Client: The target is an IraD/Gp25-like domain-containing protein from Cellvibrionaceae: MQGMNAETGKALNGIEHLKQSIHDILSTPVGTRVMRRSYGSRLMYLLDQPMNAYLIATIQAAVVEALDHYESRIKLNRVVVDNTADGRVDLTIEGFYVPDRRVIRLENITIRPG

The starting nanobody, numbered sequentially along its chain, is: QVQLQESGGGLVQPGGSLRLSCAASGSISSIIGMGWYRQTPGNQRELVATIFFDGGTSYADSLKGRFTISRENAENTVYLQMNSLKPEDTAIYYCKYAGPPSRTTLEIYWGQGTQVTVSS

Predicted structure:
């Protein structure tokens, strides 16, 4: 497999792959995949709006909705909106990681248009 | 803390209907979402339905429109109307609450579960 680091491939790829999947789900505007129109999140449609308490709540709801549907390896416990600036959202996601049967914390999940 | 009280489970024949309810109480500030998950022995909890603060809903793809989630805001209560029930719907149904302890942090809370059994 190209691009796989053999020394870190098994343990780090599990959680690193989870983080990449979460980033892909949240960064994919729902309705943009031809064969999978429901895949993704509505988060990308929110990033150009003025940031206020209502928008933060809507962002949190969009994250829960998307991950409940498309990422079964993590059972969400907590979603933190760390930063919101100029079309960017920084998230920390905590939850039970099913493959390892332990709680994990995924930091620096940055979602932006592009 | 947030406490969740489920009710409405029970025994029903195939093709029948049940209505589950879940009331949230305790330190309730704002509800981002409430919903239902279900679990069979030896398996993980799976999504059934969620309703969010803005009225948006999300359902598991496999339920084919047989289940409807609704909300009564004045009592912090959500309902799950389950129609055309099948034996494979037999499970413990758990209420889920998602709400902020603060403006930027959302936490998830779970109820104790209510048993639904669909059998002839």
């Amino acid at each position: 497999m190209q691009g796989m680091n053999a020394e870190t491939g098994k343990a780090l790829n599990g959680i690193e792959h989870l983080k990449q999947s979460i980033h892909d789900i949240l960064s994919t505007p729902v309705g943009t995949r031809v064969m999978r129109r429901s895949y993704g999140s509505r988060l990308m449609y929110l990033l150009d709006q003025p940031m206020n308490a209502y928008l933060i709540a809507t962002i949190q709801a969009a994250v829960v909705e998307a991950l409940d549907h498309y990422e079964s390896r993590i059972k969400l416990n907590r979603v933190v909106v760390d930063n919101t600036a100029d079309g960017r959202v920084d998230l920390t996601i905590e939850g039970f990681y099913v493959p390892d049967r332990r709680v994990i914390r995924l930091e620096n999940i940055t979602i932006r248009p592009g | 803390q947030v406490q969740l009280q489920e009710s409405g489970g029970g025994l029903v024949q195939p093709g029948g209907s049940l209505r589950l309810s879940c009331a949230a109480s305790g330190s309730i500030s704002s509800i981002i979402g409430m919903g239902w998950y279900r679990q069979t022995p030896g398996n993980q909890r799976e999504l059934v339905a969620t309703i969010f603060f803005d009225g948006g809903t999300s359902y598991a793809d496999s339920l084919k429109g047989r289940f409807t989630i609704s909300r009564e805001n004045a009592e912090n209560t959500v309902y799950l109307q389950m129609n055309s029930l099948k034996p494979e719907d037999t499970a413990i149904y758990y209420c889920k609450y998602a709400g902020p302890p603060s403006r930027t942090t959302l936490e998830i809370y779970w109820g104790q579960g209510t048993q639904v059994t669909v059998s002839s």

Consultant: All structures and outcomes here are computed predictions, and none is confirmed by experiment.

Client: What does F53S in the binder's CDR2 do?

Consultant: This variant is predicted to bind far worse. F53 rests against Y54, A57, T58 and A61 on a target helix, and with serine the model finds no reliable pose. A small polar group probably cannot replace the ring's cover of this largely nonpolar patch.

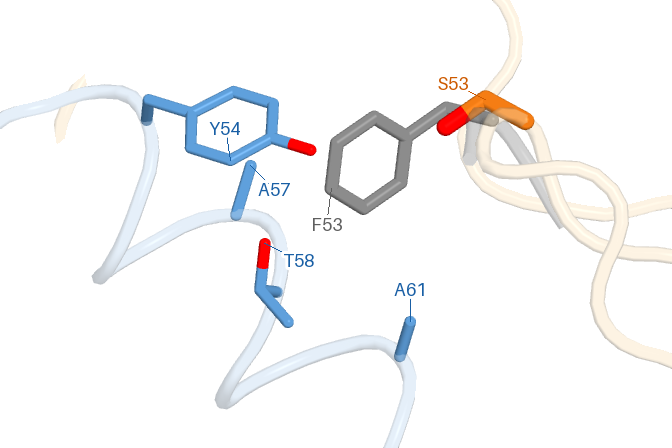
F53S beside target Y54, A57, T58 and A61, with the old side chain gray, the new one orange and target residues blue. Dashes in these pictures mark polar contacts in a single prediction; the text follows the consensus of the predictions, so the two can differ.

Client: What about I31F and G33L in CDR1, with G99Q in CDR3?

Consultant: Together they are predicted to bind better, and all three enter the parent sequence. L33 reaches target V64, where glycine has no steady contact, while positions 31 and 99 have none before or after. The binder's Q44 and R45 gain hydrogen bonds to target S72 and the I74 backbone, respectively, though its L106 loses packing against V64 and V79. Leucine may fill a hydrophobic gap, but no replacement can take sole credit.

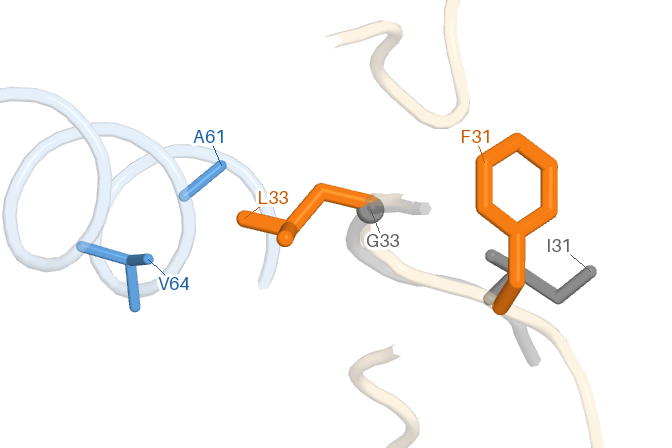
G33L and I31F, with target A61 and V64.

Client: And K96Y, at the base of CDR3?

Consultant: Predicted binding is far worse. K96 forms a salt bridge with target D68, whereas tyrosine only grazes V64 and D68. Losing the charge pair is the likely cost.

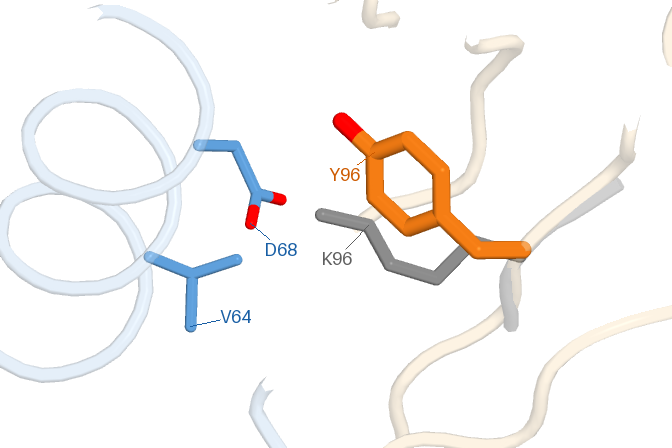
K96Y near target V64 and D68.

Client: How do R103Q, T104S and L106I fare together in CDR3?

Consultant: The variant is predicted to bind much worse. Backbone pairing with target V79 and V81 survives, a backbone hydrogen bond to target Q60 shifts from binder position 104 to 103, and I106 adds packing against target V64 and V79. These contacts do not explain the drop.

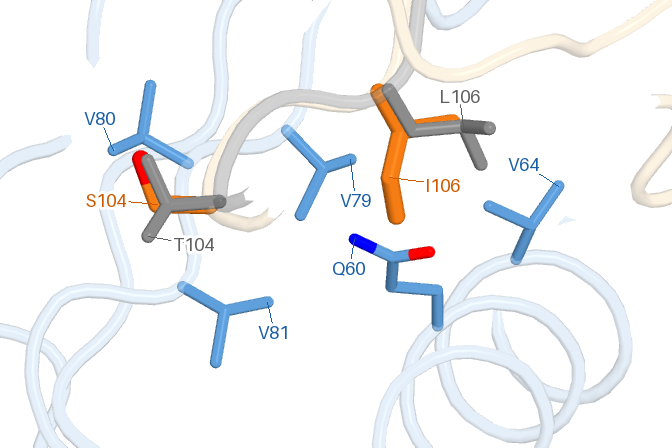
L106I and T104S, with target Q60, V64, V79, V80 and V81.

Client: Does D54E in CDR2 make a difference?

Consultant: Predicted binding is about the same, so the parent sequence keeps D54. Aspartate brushes the target's Y54, while the longer glutamate reaches its R42 for a salt bridge. The cost of desolvating and ordering those side chains may cancel the attraction.

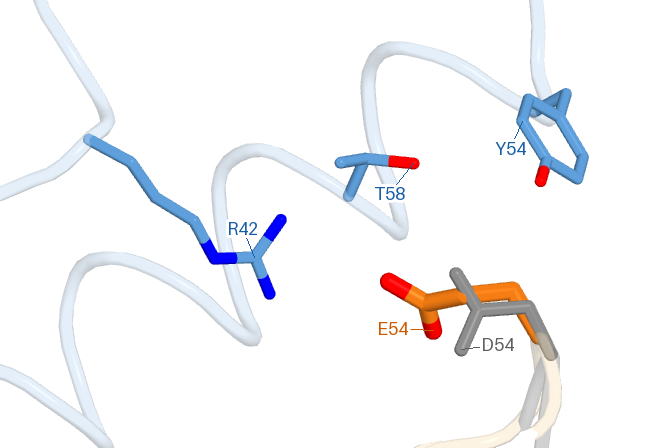
D54E with target R42, Y54 and T58.

Client: Suppose F52W and D54I in CDR2 come with I108F in CDR3.

Consultant: That combination is predicted to bind far worse, with no dependable pose. In the parent sequence, F52 lies against target A61 and E65, and I108 against target L76 and N77, with a backbone bond to N77. Larger rings may not fit, but their effects cannot be separated from that of D54I.

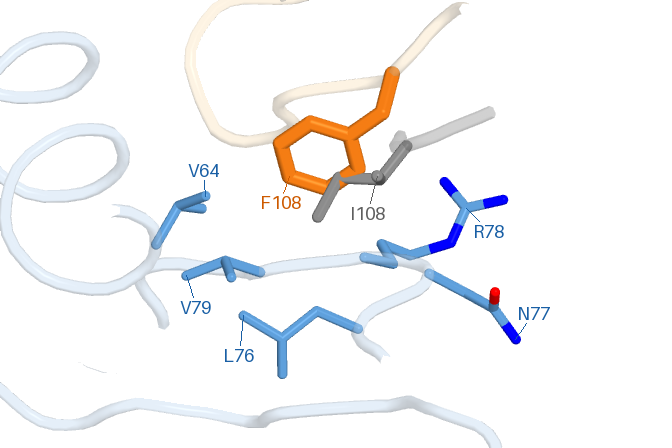
I108F with target V64, L76, N77, R78 and V79.

Client: What happens with R103P in CDR3?

Consultant: The variant is predicted to bind about as well, and is not carried forward. R103 only skims target I56 and Q60, and proline skims I56, so there seems to be little to lose.

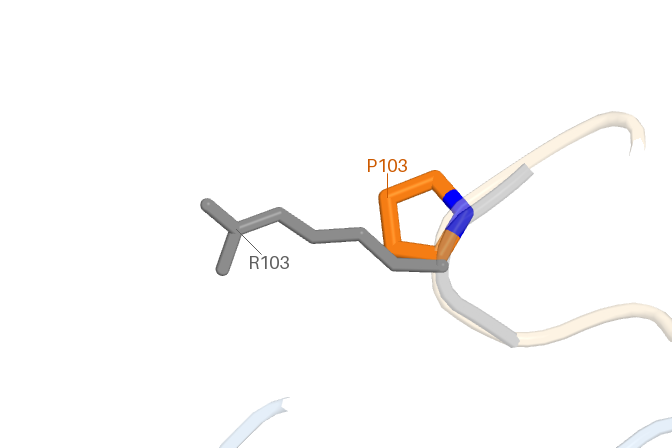
R103P, with no target residue near enough to draw.

Client: And F52L and Y59Q in CDR2, plus L106F in CDR3?

Consultant: Binding is predicted to be much worse, and the binder's placement becomes uncertain. The replacements remove the F52 ring from target A61 and E65, change a marginal contact with target H69, and enlarge the residue beside target Q60 and V79. Any of them could contribute.

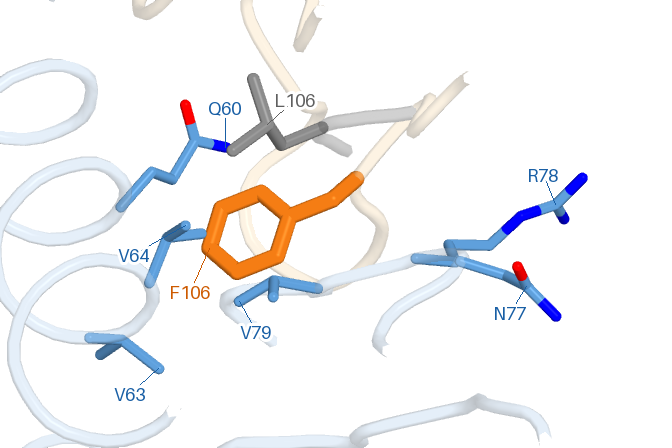
L106F overlaid on the parent's pose, with target Q60, V63, V64 and N77 to V79.

Client: What does L106D do alone?

Consultant: It is predicted to bind far worse, with no convincing pose. L106 leans on target Q60 and pairs its backbone with V79. Aspartate would put a charge beside the target's nonpolar V64 and V79, where shedding water is probably costly.

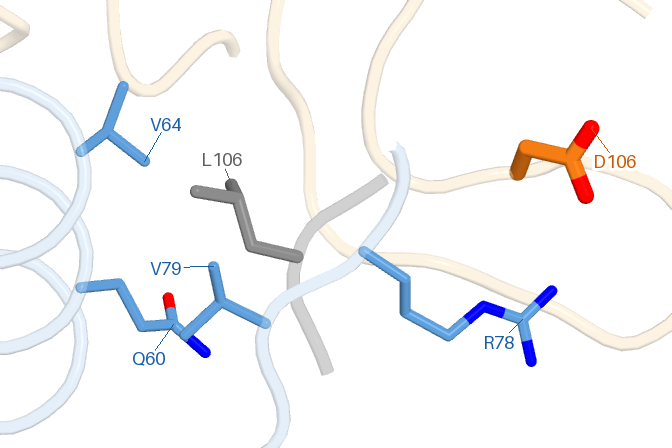
L106D overlaid on the parent's pose, with target Q60, V64, R78 and V79.

Client: How about F53K, L106G and E107R?

Consultant: This variant is also predicted to bind far worse, and cannot be placed reliably. It gives up the ring against target Y54, A57 and T58, removes the leucine against Q60, and turns the salt-bridge partner of target R78 into a like charge. Each is plausibly harmful, though their shares are unknown.

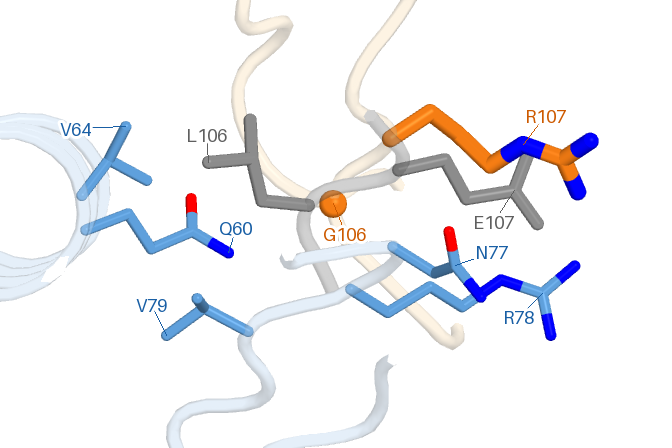
L106G and E107R, with target Q60, V64, N77, R78 and V79.

Client: What comes of T105Y in CDR3?

Consultant: It is predicted to bind worse. Tyrosine keeps threonine's packing against target R78 and V80 and adds a hydrogen bond to R78. However, binder T104 loses its bond to Q60, and binder R45 loses its bond to I74 and sits near the target's positive K75. The ring may shift the binder enough to outweigh the local gain.

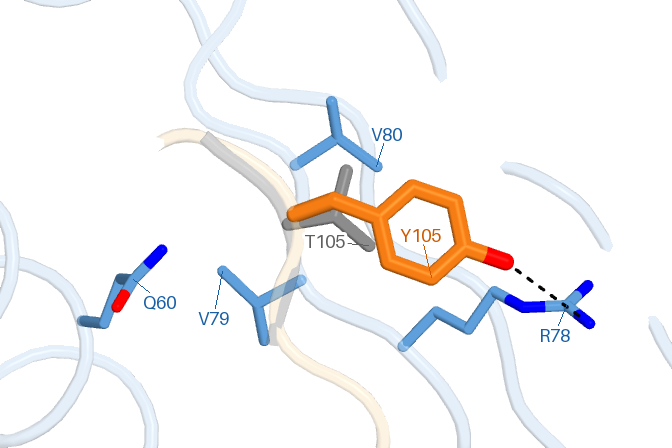
T105Y with target Q60, R78, V79 and V80.

Client: And L106H?

Consultant: The prediction is far worse binding. Leucine's contacts with target Q60 and V79 give way to an uncertain pose, suggesting that a flat, polar ring suits this site poorly.

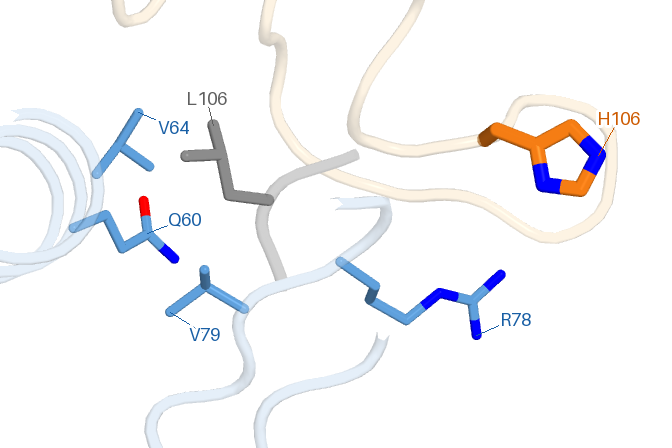
L106H overlaid on the parent's pose, with target Q60, V64, R78 and V79.

Client: What about T105F?

Consultant: That variant is predicted to bind far worse, with no trustworthy pose. Both rings tried beside target R78 and V80 do worse than threonine, whose compact, branched shape favors an extended strand. Tyrosine's hydrogen bond may soften its penalty.

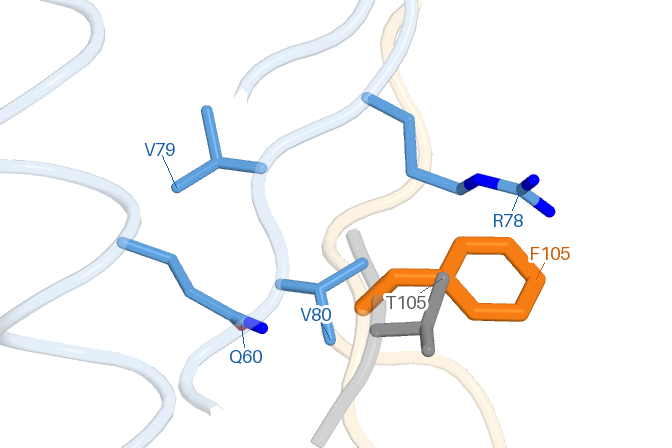
T105F with target Q60, R78, V79 and V80.

Client: How does the combination of F52D, K96R and I108G do?

Consultant: It is predicted to bind much worse. D52 gains a salt bridge to target R42, but sacrifices aromatic packing and approaches the negative E65. R96 keeps the bridge to target D68 and bonds to the L76 backbone. G108 retains backbone pairing with target N77 without isoleucine's packing, and binder W110 loses its hold on K75 and L76. Lost packing and charge repulsion may outweigh the new polar contacts.

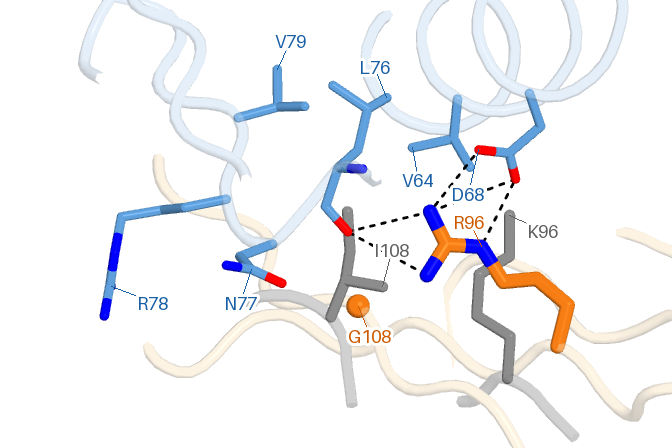
I108G and K96R, with target V64, D68 and L76 to V79.

Client: What if L106I is made by itself?

Consultant: Predicted binding is essentially unchanged, and leucine stays. Isoleucine keeps the contacts with target Q60 and V79 and adds packing against V64 and V79, while binder Y37 and T104 lose hydrogen bonds to D68 and Q60, respectively. A similar aliphatic group seems acceptable, so the earlier triple's drop probably involves R103Q, T104S or the combination.

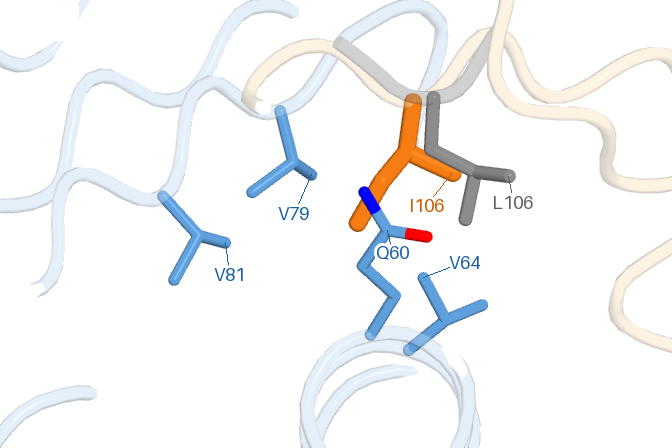
L106I with target Q60, V64, V79 and V81.

Client: And L106Y?

Consultant: With tyrosine, the nanobody is predicted to bind far worse and has no settled pose. Leucine's place beside target Q60 and V79 appears to favor a medium aliphatic side chain over a ring or a charge.

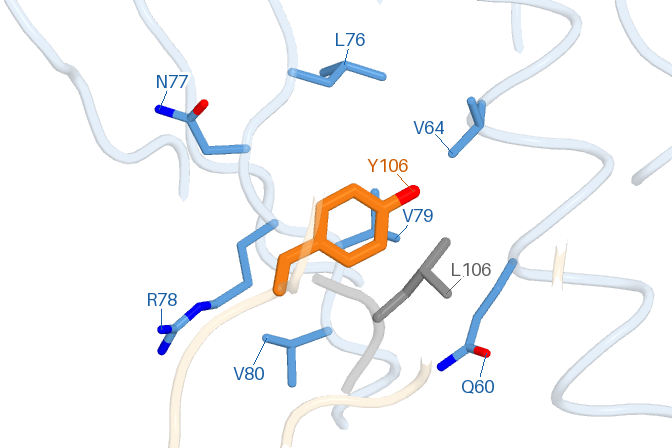
L106Y overlaid on the parent's pose, with target Q60, V64 and L76 to V80.

Client: What does A98G do in CDR3?

Consultant: It is predicted to bind better and joins the parent sequence. Neither residue touches the target steadily. Binder L106 regains packing against V79, while binder I32 loses its contact with A61 and S58 its hydrogen bond to E65. Glycine might let the loop settle differently, but the contacts offer no clear explanation.

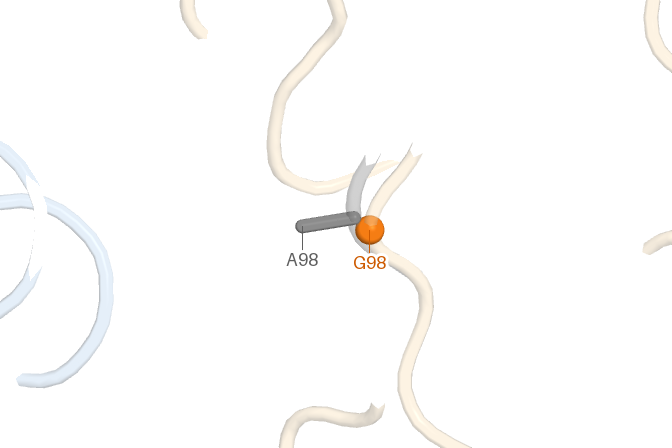
A98G, with no target residue near enough to draw.

Client: And P100K in the same loop?

Consultant: This variant is predicted to bind better and becomes the parent sequence. Proline has no steady contact, whereas lysine lies against target A57 and hydrogen-bonds to Q60, although binder I32 and T105 lose packing against A57 and V80, respectively. Lysine's long stem and polar tip seem to suit this spot, and releasing proline's backbone constraint may also help.

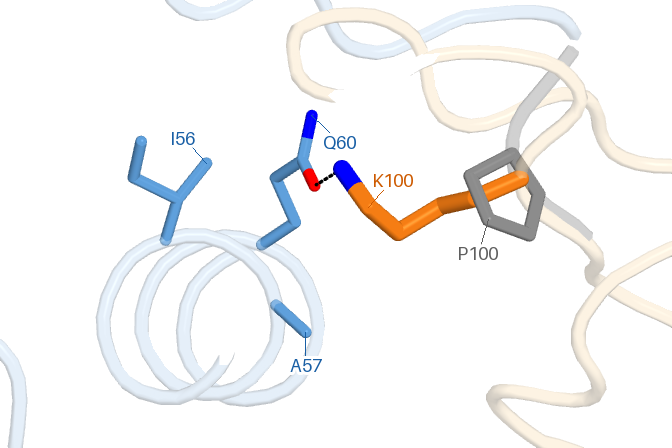
P100K with target I56, A57 and Q60.

Client: What about R103Y, T104Y and E107T in CDR3?

Consultant: Predicted binding stays about level, so they are not kept. R103 by now rests against target A53 and I56, and Y103 adds contact with N52 and a bond to the A53 backbone. Y104 keeps its backbone bonds and adds packing against target V81, but T107 forfeits the salt bridge to R78. Gains and losses may cancel.

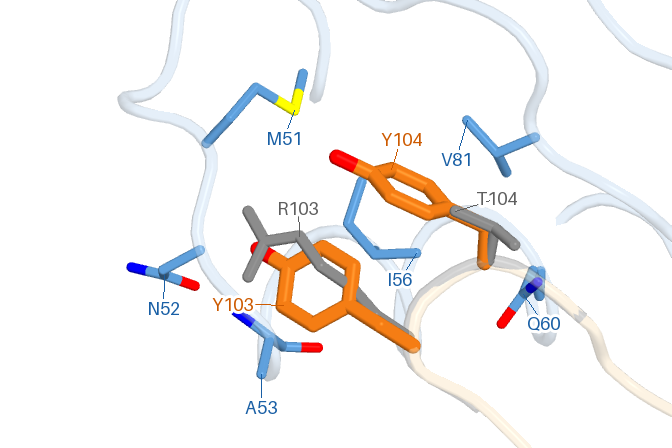
T104Y and R103Y, with target M51, N52, A53, I56, Q60 and V81.

Client: Which design is best overall?

Consultant: The one carrying I31F, G33L, A98G, G99Q and P100K, which has a confidently modelled interface and is predicted to bind far better than the start: QVQLQESGGGLVQPGGSLRLSCAASGSISSFILMGWYRQTPGNQRELVATIFFDGGTSYADSLKGRFTISRENAENTVYLQMNSLKPEDTAIYYCKYGQKPSRTTLEIYWGQGTQVTVSS

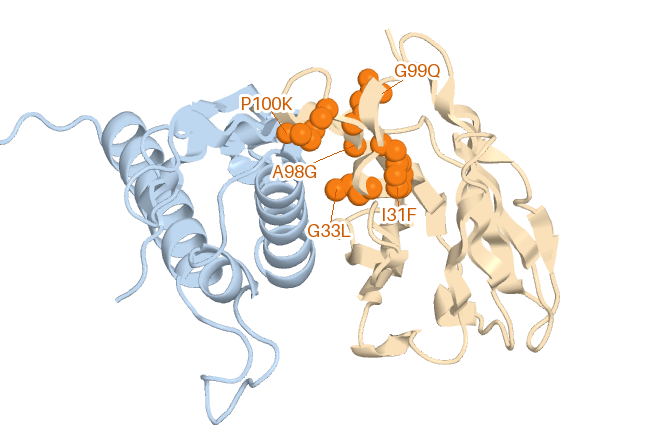
The whole final complex, with the target pale blue, the binder pale orange and side chains that differ from the start as orange spheres.

Client: So what does this target want from a binder?

Consultant: The predictions favor an extended CDR3 whose positions 104, 106 and 108 pair with the backbone of target V81, V79 and N77. Along it, they prefer leucine or isoleucine at 106 and compact threonine at 105. The binder's I108 supplies packing and E107 pairs with target R78, though neither is tested alone.

Against the target helix, they favor phenylalanine at binder position 53 and a positive charge at 96 facing D68. The binder's F52 and L33 add nonpolar cover, on evidence from combined replacements. Glycine at 98 and lysine at 100 improve predicted binding, while binder positions 54 and 103 tolerate the single replacements tried.

The predictions argue against rings at binder positions 105 and 106, an acid at 106, a small polar residue at 53, and losing the charge at 96.